Nanobody edits against a Nocardioidaceae AMP-dependent synthetase/ligase domain-containing protein

Target sequence: MRSRSVTNVSWDLLDAPVIHGRGEEPVIQAPAGRTWTHARLLEEVAALGGLLHHLGVGPGVPVVVDLAEDHAVEAVVAALATARVGGVVRTDEDPAAPVTVVSGGVDPAPDGRTRLVRTRGGEVVVEPDLDWSVMLRAGRTDPAACEVLEPGAAYSPTRSVVEQAEALAAEPAPYAPEALRRLLQV

Starting nanobody, numbered sequentially along the chain: EVQLVESGGGLVQPGGSLRLSCAASGRTFSIKFMGWFRQAPGQEREFVALISSDGRIIDYSDSAKGRFTISRDNAKNTVYLQMNSLKPEDTGVYFCAAAVSYVRPWDYWGQGTQVTVSS

Here is the predicted structure of the unmutated complex.
């Protein structure tokens, strides 16, 4: 049984394998889809974490993840980036959330709330919404460190960080994209 | 550029202890993690322990947990590995490593220091 030294789901799933020399092993794998290594997924998660941190996400701060079925990997990235900076993963509306992550095809936010929008190509993201690809590029210049959390800290409304880490440990990598999004409750 | 120099290796009997040191110099402000790896002859280098520059993150391999302790002295830019209850399978060259990124593998390596556990 692996001993826990850092209380953070992103560390357990991504950073630890990478730092232990297993970064090129697949973490997401699908027969007809892209394979993601631990190292590649970590790069995306840390970049988005940097953006979320800049937007005010930190320990205990909710982030709403509301991504379409065809954005399974993006949902995984959003959940792990939220967890990385200590935020709380939500899938329902939360007035306290400074950021909501959504798929494209929506009207601009009516109340001026920050939305991070993942498009499917050809769509223009209209201010005040933020474009996923543009913001990920920006986040790569200041990728987030993992927040060190208390074991009882919330991952989501229904699970602590420790409980979420245990759920992931029970089903080892690699995962189909849809399976990992379900395990992360997004 | 970061330079890493290990010391403290040697010959010890099973059950004994050793303390390894790794002094970092150069652009030490860029270091995010320091850690220890070890390599037995004919084997791949394996992770032993790490510590973040602020000391808040510490991680161990399964074989090190409970027996080894990593620590740091920020004033000296030095990281230590206290190895207790040593076993013959701990024998190998111990390398200090430093990472300058939260997301990339280890960027800098020391020359290694030999640890031999034998009766």

All structures and effects described here come from computation, and none has been measured by experiment.

Step 1 makes I58V and D59N in CDR2. Of the variant and the parent sequence (the best design so far), the parent is by far the better predicted binder. V58 keeps the backbone hydrogen bond to target S5. N59 still hydrogen-bonds to target H20 and adds contacts with S5 and W11. These contacts do not explain the loss, though the edits do remove a methyl group and a negative charge. Both are dropped.

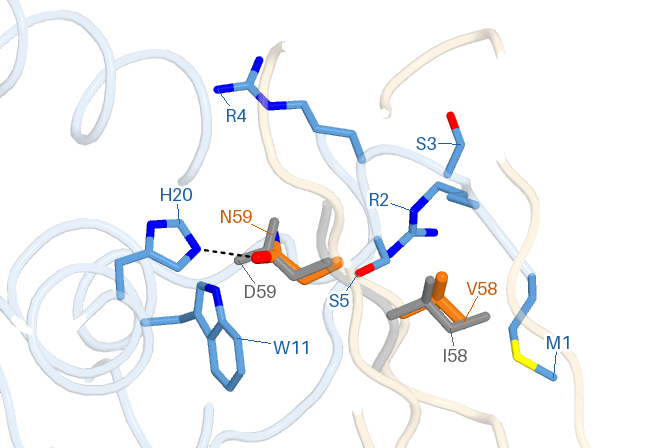
I58V and D59N near target S5, W11 and H20, with old side chains in gray, new ones in orange and target residues in blue. Only one of the repeated predictions is pictured each time, with dashes for its possible hydrogen bonds; some don't hold up in repeat predictions, and the text doesn't count them.

Step 2 applies F33L in CDR1 and R56T in CDR2, and predicted binding goes down sharply. F33 rests against target W11, whereas L33 makes no lasting contact. R56 forms a salt bridge with target E147, while the short, neutral T56 only grazes V148. Either loss could be responsible, and the parent stays.

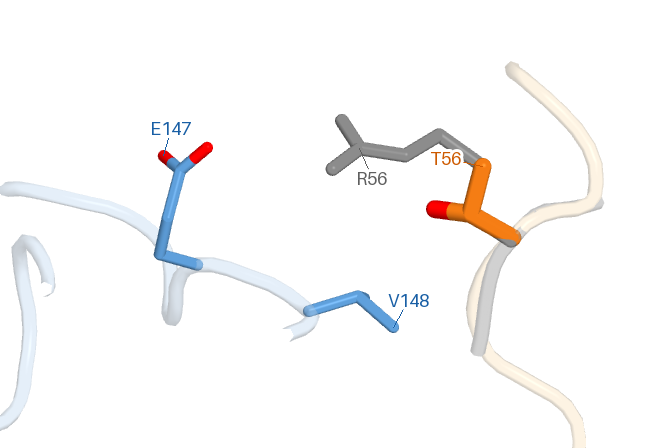
R56T with target E147 and V148.

Step 3 introduces F33D and R56S, and the predicted affinity is compromised. Again the binder gives up the ring against target W11 and the salt bridge to E147, with S56 merely brushing V148. The contacts do not show why this costs less than step 2. Neither edit is kept.

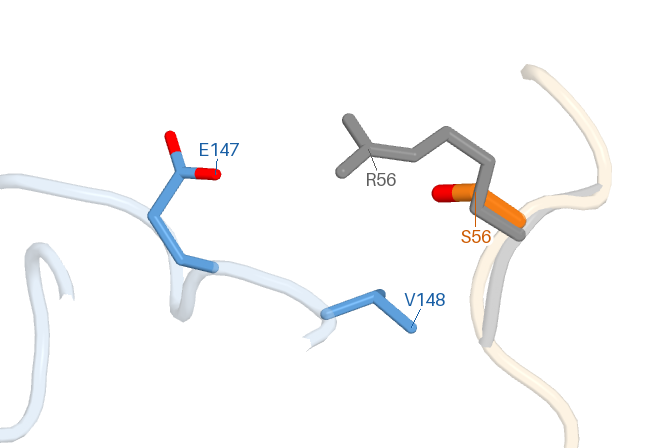
R56S beside target E147 and V148.

Step 4 sets the D59M variant against the parent sequence, and the variant is predicted to bind much more weakly. Methionine cannot replace the carboxylate's hydrogen bond to target H20, which may matter in this parent. No reliable bound arrangement emerges, so the new contacts are unknown. D59 stays.

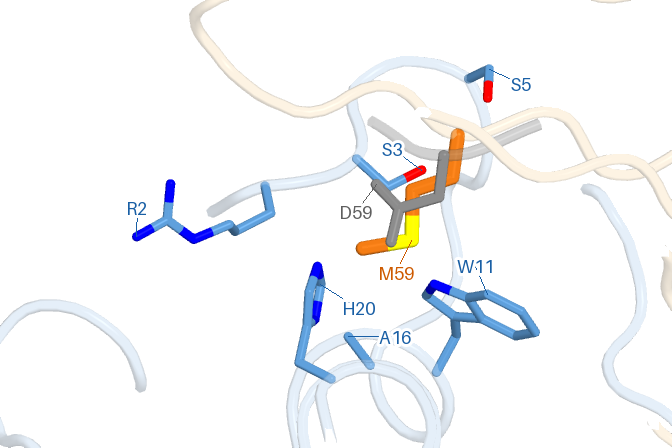
D59M with target S5, W11 and H20.

In step 5 the binder undergoes D59S, and its complex is expected to form less readily. Serine is polar but shorter and uncharged. It loses the bond to target H20 and only skims W11, suggesting that a small polar group cannot do the aspartate's job. The edit is discarded.

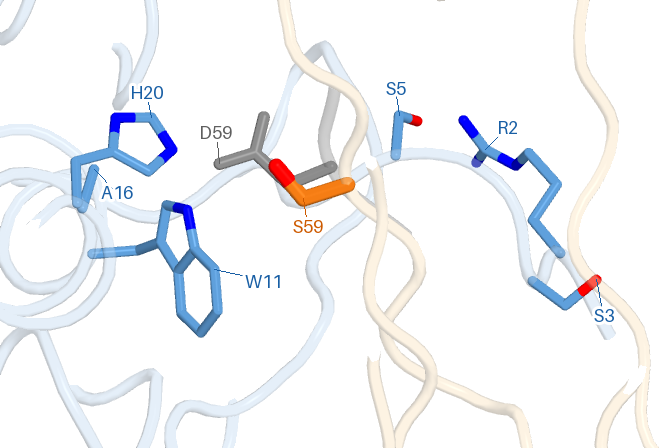
D59S near target S5, W11 and H20.

What happens with I57E, the CDR2 edit of step 6, is that predicted binding goes down. E57 lies against target V6 and W11 just as I57 does, and binder V103 gains contact with target E43. The likely cost is placing a carboxylate against nonpolar side chains, where it sheds water without gaining a charged partner. I57 is retained.

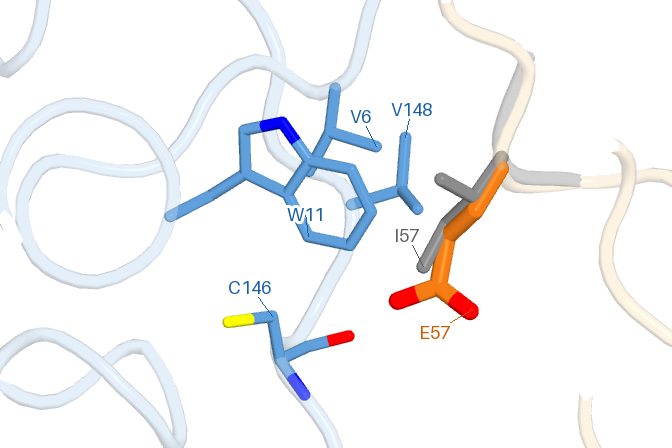
I57E with target V6, W11, C146 and V148.

Step 7 pairs R56Y with D59Q. Between parent and variant, the parent is predicted to be much the better binder. The edits remove the charged groups that engage target E147 and H20, and the variant cannot be placed on the target with confidence. Their separate effects are unknown, and both are dropped.

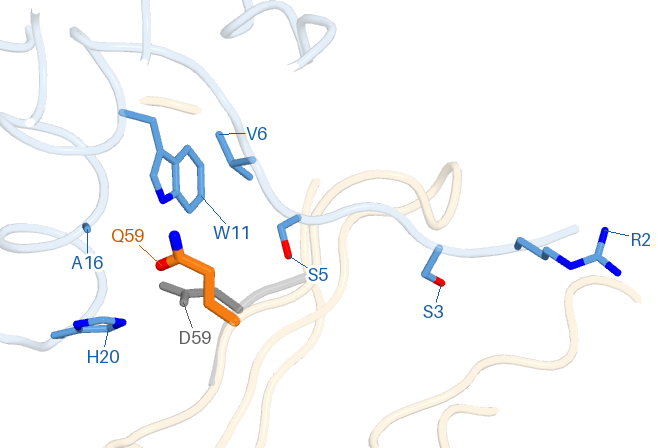
D59Q among target S5, V6, W11 and H20.

Step 8 applies A99S in CDR3, and predicted binding goes up. Neither alanine nor serine makes a lasting target contact here, but binder P105 now meets target V18. The effect is presumably indirect, perhaps through the added hydroxyl adjusting the shape of the loop. A99S joins the parent sequence.

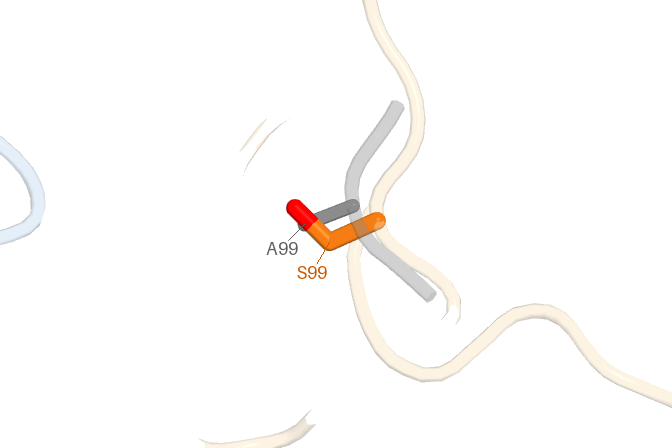
A99S, with no target residue near enough to be drawn.

Step 9 introduces D59I and the CDR3 edit Y102F, giving a predicted affinity that is badly compromised. In the current parent, D59 touches target W11 and hydrogen-bonds to H20, while Y102 lies against A145. Isoleucine cannot make that hydrogen bond, and phenylalanine lacks the tyrosine hydroxyl. With no trustworthy model of the complex, the cause stays open. The parent is unchanged.

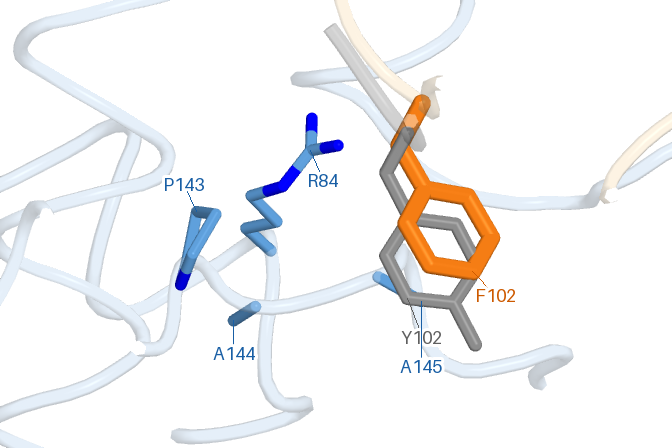
Y102F near target R84, P143, A144 and A145.

Step 10 compares the F33L and R56Y variant with the parent, and the variant is predicted to bind far more weakly. L33 again leaves target W11. Y56 stays against V148 and hydrogen-bonds to E147 and the V148 backbone, but cannot form a salt bridge. Binder I58 gains contact with target S3 yet loses its bond to S5, and D59 loses its bond to H20. The new hydrogen bonds apparently fail to offset these losses, and the edits are dropped.

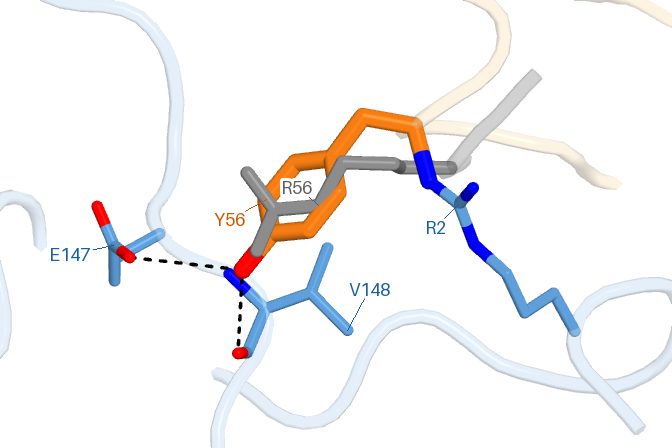
R56Y with target R2, E147 and V148.

In step 11 the binder undergoes F33N and Y102F, and the complex is predicted to form less readily. N33 has no lasting hold on the target, while F102 touches A144 as well as A145. Since the ring at 102 stays engaged, the uncompensated loss of contact with W11 is a plausible cause, though neither edit is isolated. Neither is carried forward.

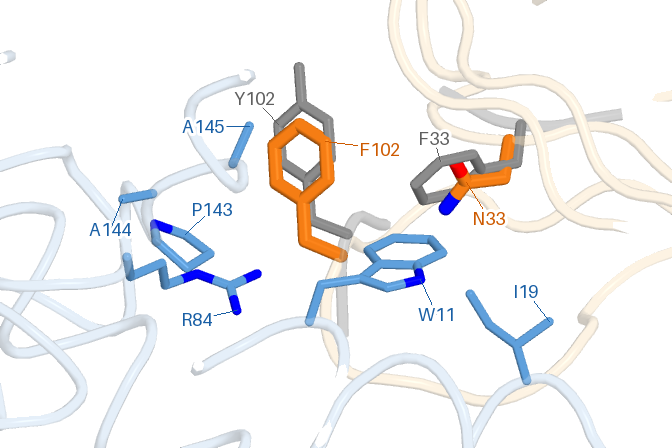
F33N and Y102F with target W11, I19, A144 and A145.

With I58Q and the CDR3 edit V103P in step 12, predicted binding falls steeply. Q58 touches target R4 but loses the backbone bond to S5. P103 stays against L42 and adds P143. Elsewhere, binder Y102 gains hydrogen bonds to target D15 and R84, and framework F47 comes off I19. Proline's constraint on the loop may shift the binder unfavorably, but either edit could contribute. The parent stands.

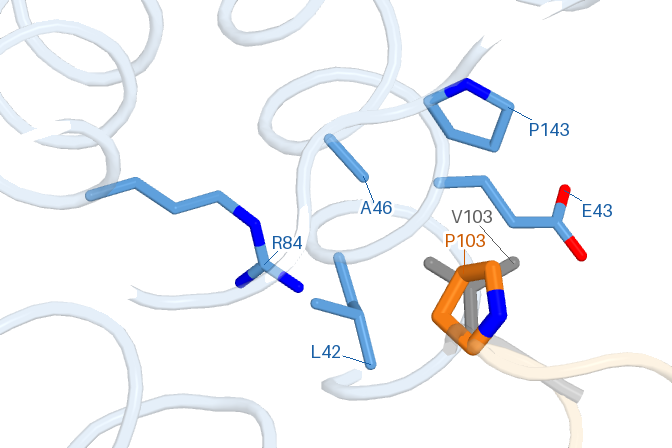
V103P near target L42, E43 and P143.

Step 13 makes I58W, and neither parent nor variant is clearly the better predicted binder. The large indole spreads along target S3, R4 and S5, and the residue pairs with S5 backbone to backbone. Binder R56 also gains a backbone bond to S5, and D59 meets R4. The contacts do not explain why this broader interface brings no gain, and I58 stays.

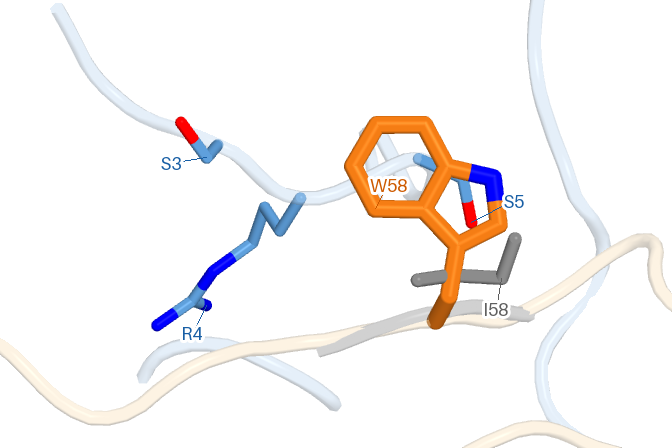
I58W alongside target S3, R4 and S5.

Step 14 applies F33I together with R104M in CDR3, and binding is predicted to go up. I33 gives up the contact with target W11. However, where R104 only grazes E43, M104 settles against W11, D15 and I19. Its flexible, nonpolar side chain suits this largely hydrophobic patch and may make up for the missing ring, although the pair is not separated. Binder D59 gains contact with target S5 and a hydrogen bond to W11, and V103 reaches E43. Meanwhile R56 leaves V148, I57 leaves V6, and I58 loses its bond to S5. Both edits enter the parent sequence.

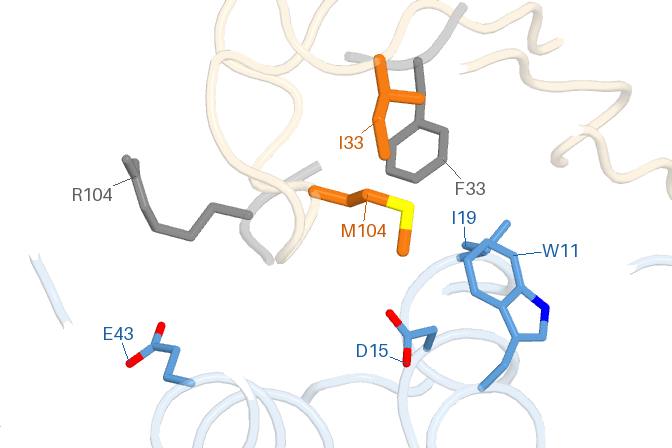
F33I and R104M with target W11, D15, I19 and E43.

Step 15 introduces I57R and the CDR3 edit S101P, and the predicted affinity suffers greatly. In the parent, I57 rests on target W11 and S101 just brushes P143. The variant yields no dependable structure of the complex. A charge at 57 may be unwelcome, as step 6 suggests, but proline could also distort CDR3. Both edits are dropped.

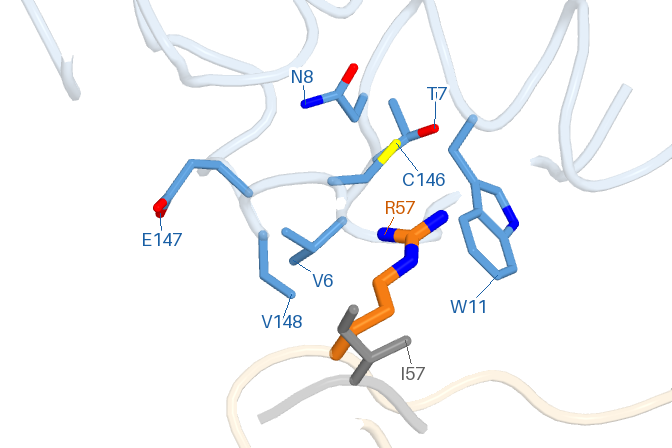
I57R near target V6, W11, E147 and V148.

Step 16 sets R56Q and V103F against the parent, and the variant is expected to bind much more weakly. Glutamine lacks the charge for the salt bridge to target E147, and phenylalanine may be too bulky where valine meets L42 and E43. Both explanations are tentative because the binder finds no convincing position. The parent is kept.

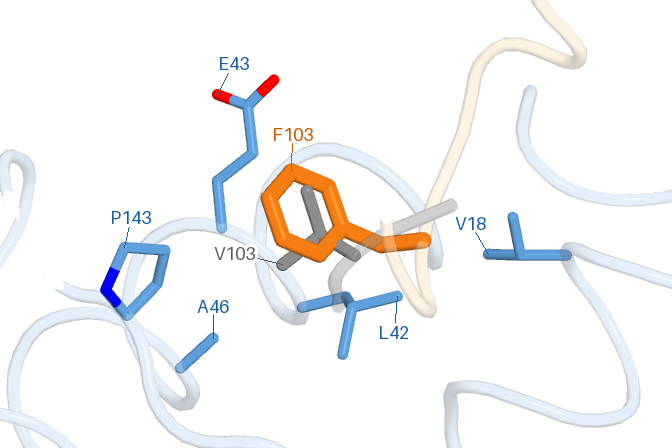
V103F near target L42, E43, A46 and P143.

In step 17 the binder undergoes I58W and D59M, and the complex is predicted to form more readily. Where I58 only skims target S5 and V6, W58 lies along R2 through S5 and pairs with the S5 backbone. M59 trades the aspartate's hydrogen bonds to S5 and W11 for packing against R4 and W11. Binder R56 gains a backbone bond to S5, framework Y60 pairs with the S3 backbone, and I57 regains V6, although L50 leaves W11. CDR2 thus appears to zip onto the target's N-terminal segment.

On earlier parents, I58W alone is neutral and D59M alone is strongly unfavorable. The gain may therefore depend on their combination, on the edits adopted since, or on both. Notably, D59 in this parent no longer bonds to target H20, so there may be less to lose in replacing it. Both edits are carried forward.

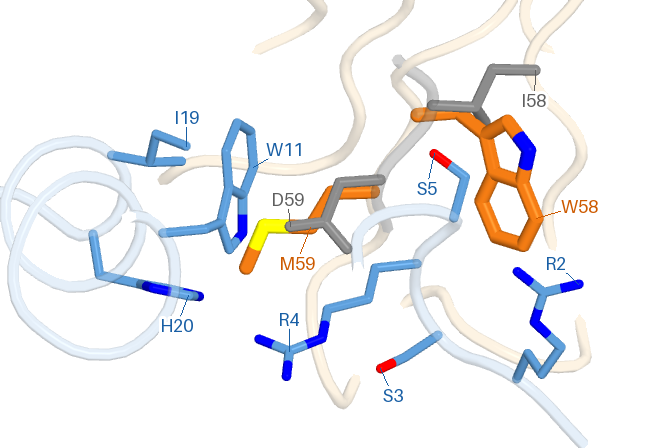
I58W and D59M with target R2, S3, R4, S5 and W11.

With V103L and M104K in step 18, predicted binding goes down a long way. In the parent, V103 touches target L42 and M104 covers W11, D15 and I19. Lysine could in principle pair with D15, but it brings a charge to mostly nonpolar surroundings, and leucine needs more room than valine. No reliable complex is obtained to tell these effects apart, and neither edit is kept.

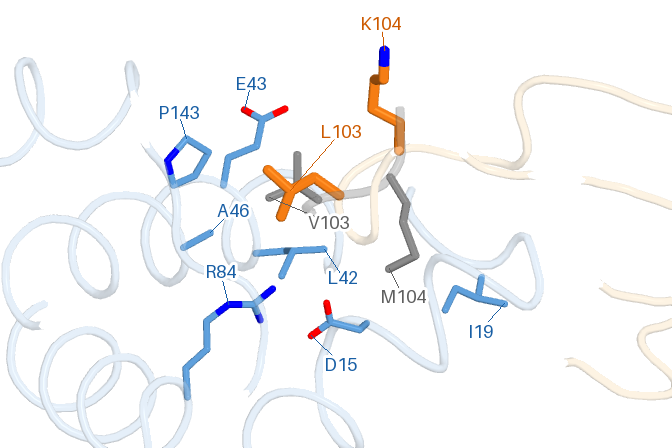
V103L and M104K near target D15, I19, L42 and E43.

The best design overall is that of step 17, carrying F33I, I58W, D59M, A99S and R104M. It has a confidently modelled interface and is predicted to bind far better than the starting nanobody.

Final sequence: EVQLVESGGGLVQPGGSLRLSCAASGRTFSIKIMGWFRQAPGQEREFVALISSDGRIWMYSDSAKGRFTISRDNAKNTVYLQMNSLKPEDTGVYFCAASVSYVMPWDYWGQGTQVTVSS

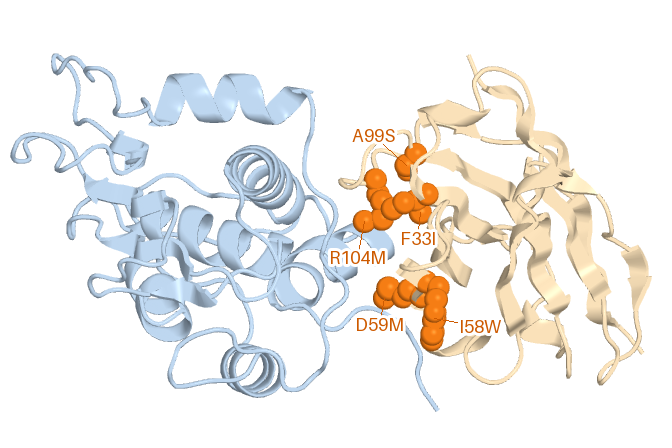
The final complex, with the target in pale blue, the binder in pale orange and side chains that differ from the start as orange spheres.

The predictions favor a binder that covers the target's W11 and I19 with nonpolar side chains and pairs with its N-terminal backbone. Binder I57, M59 and M104 surround W11, while F47, L50 and M104 meet I19. W58 lays a broad ring along target R2 through S5, supported by backbone bonds from R56, W58 and Y60 and by framework K65 against S3. Position 56 appears to need a positive charge for target E147, though it is only ever edited alongside another position. An aromatic residue at 102 against target A144 and A145 and a compact valine at 103 against L42 complete the interface, with serine favored at 99 away from direct contact.

The predictions argue against a charge at binder position 57 and, less directly, against lysine at 104, larger side chains at 103 and proline at 101 or 103. Two replacements look conditional: losing F33 is favorable only in the step that brings in M104, and losing D59 only alongside W58 in the later parent. Extra contacts alone do not ensure better predicted binding, so each edit is best judged in the sequence that will carry it.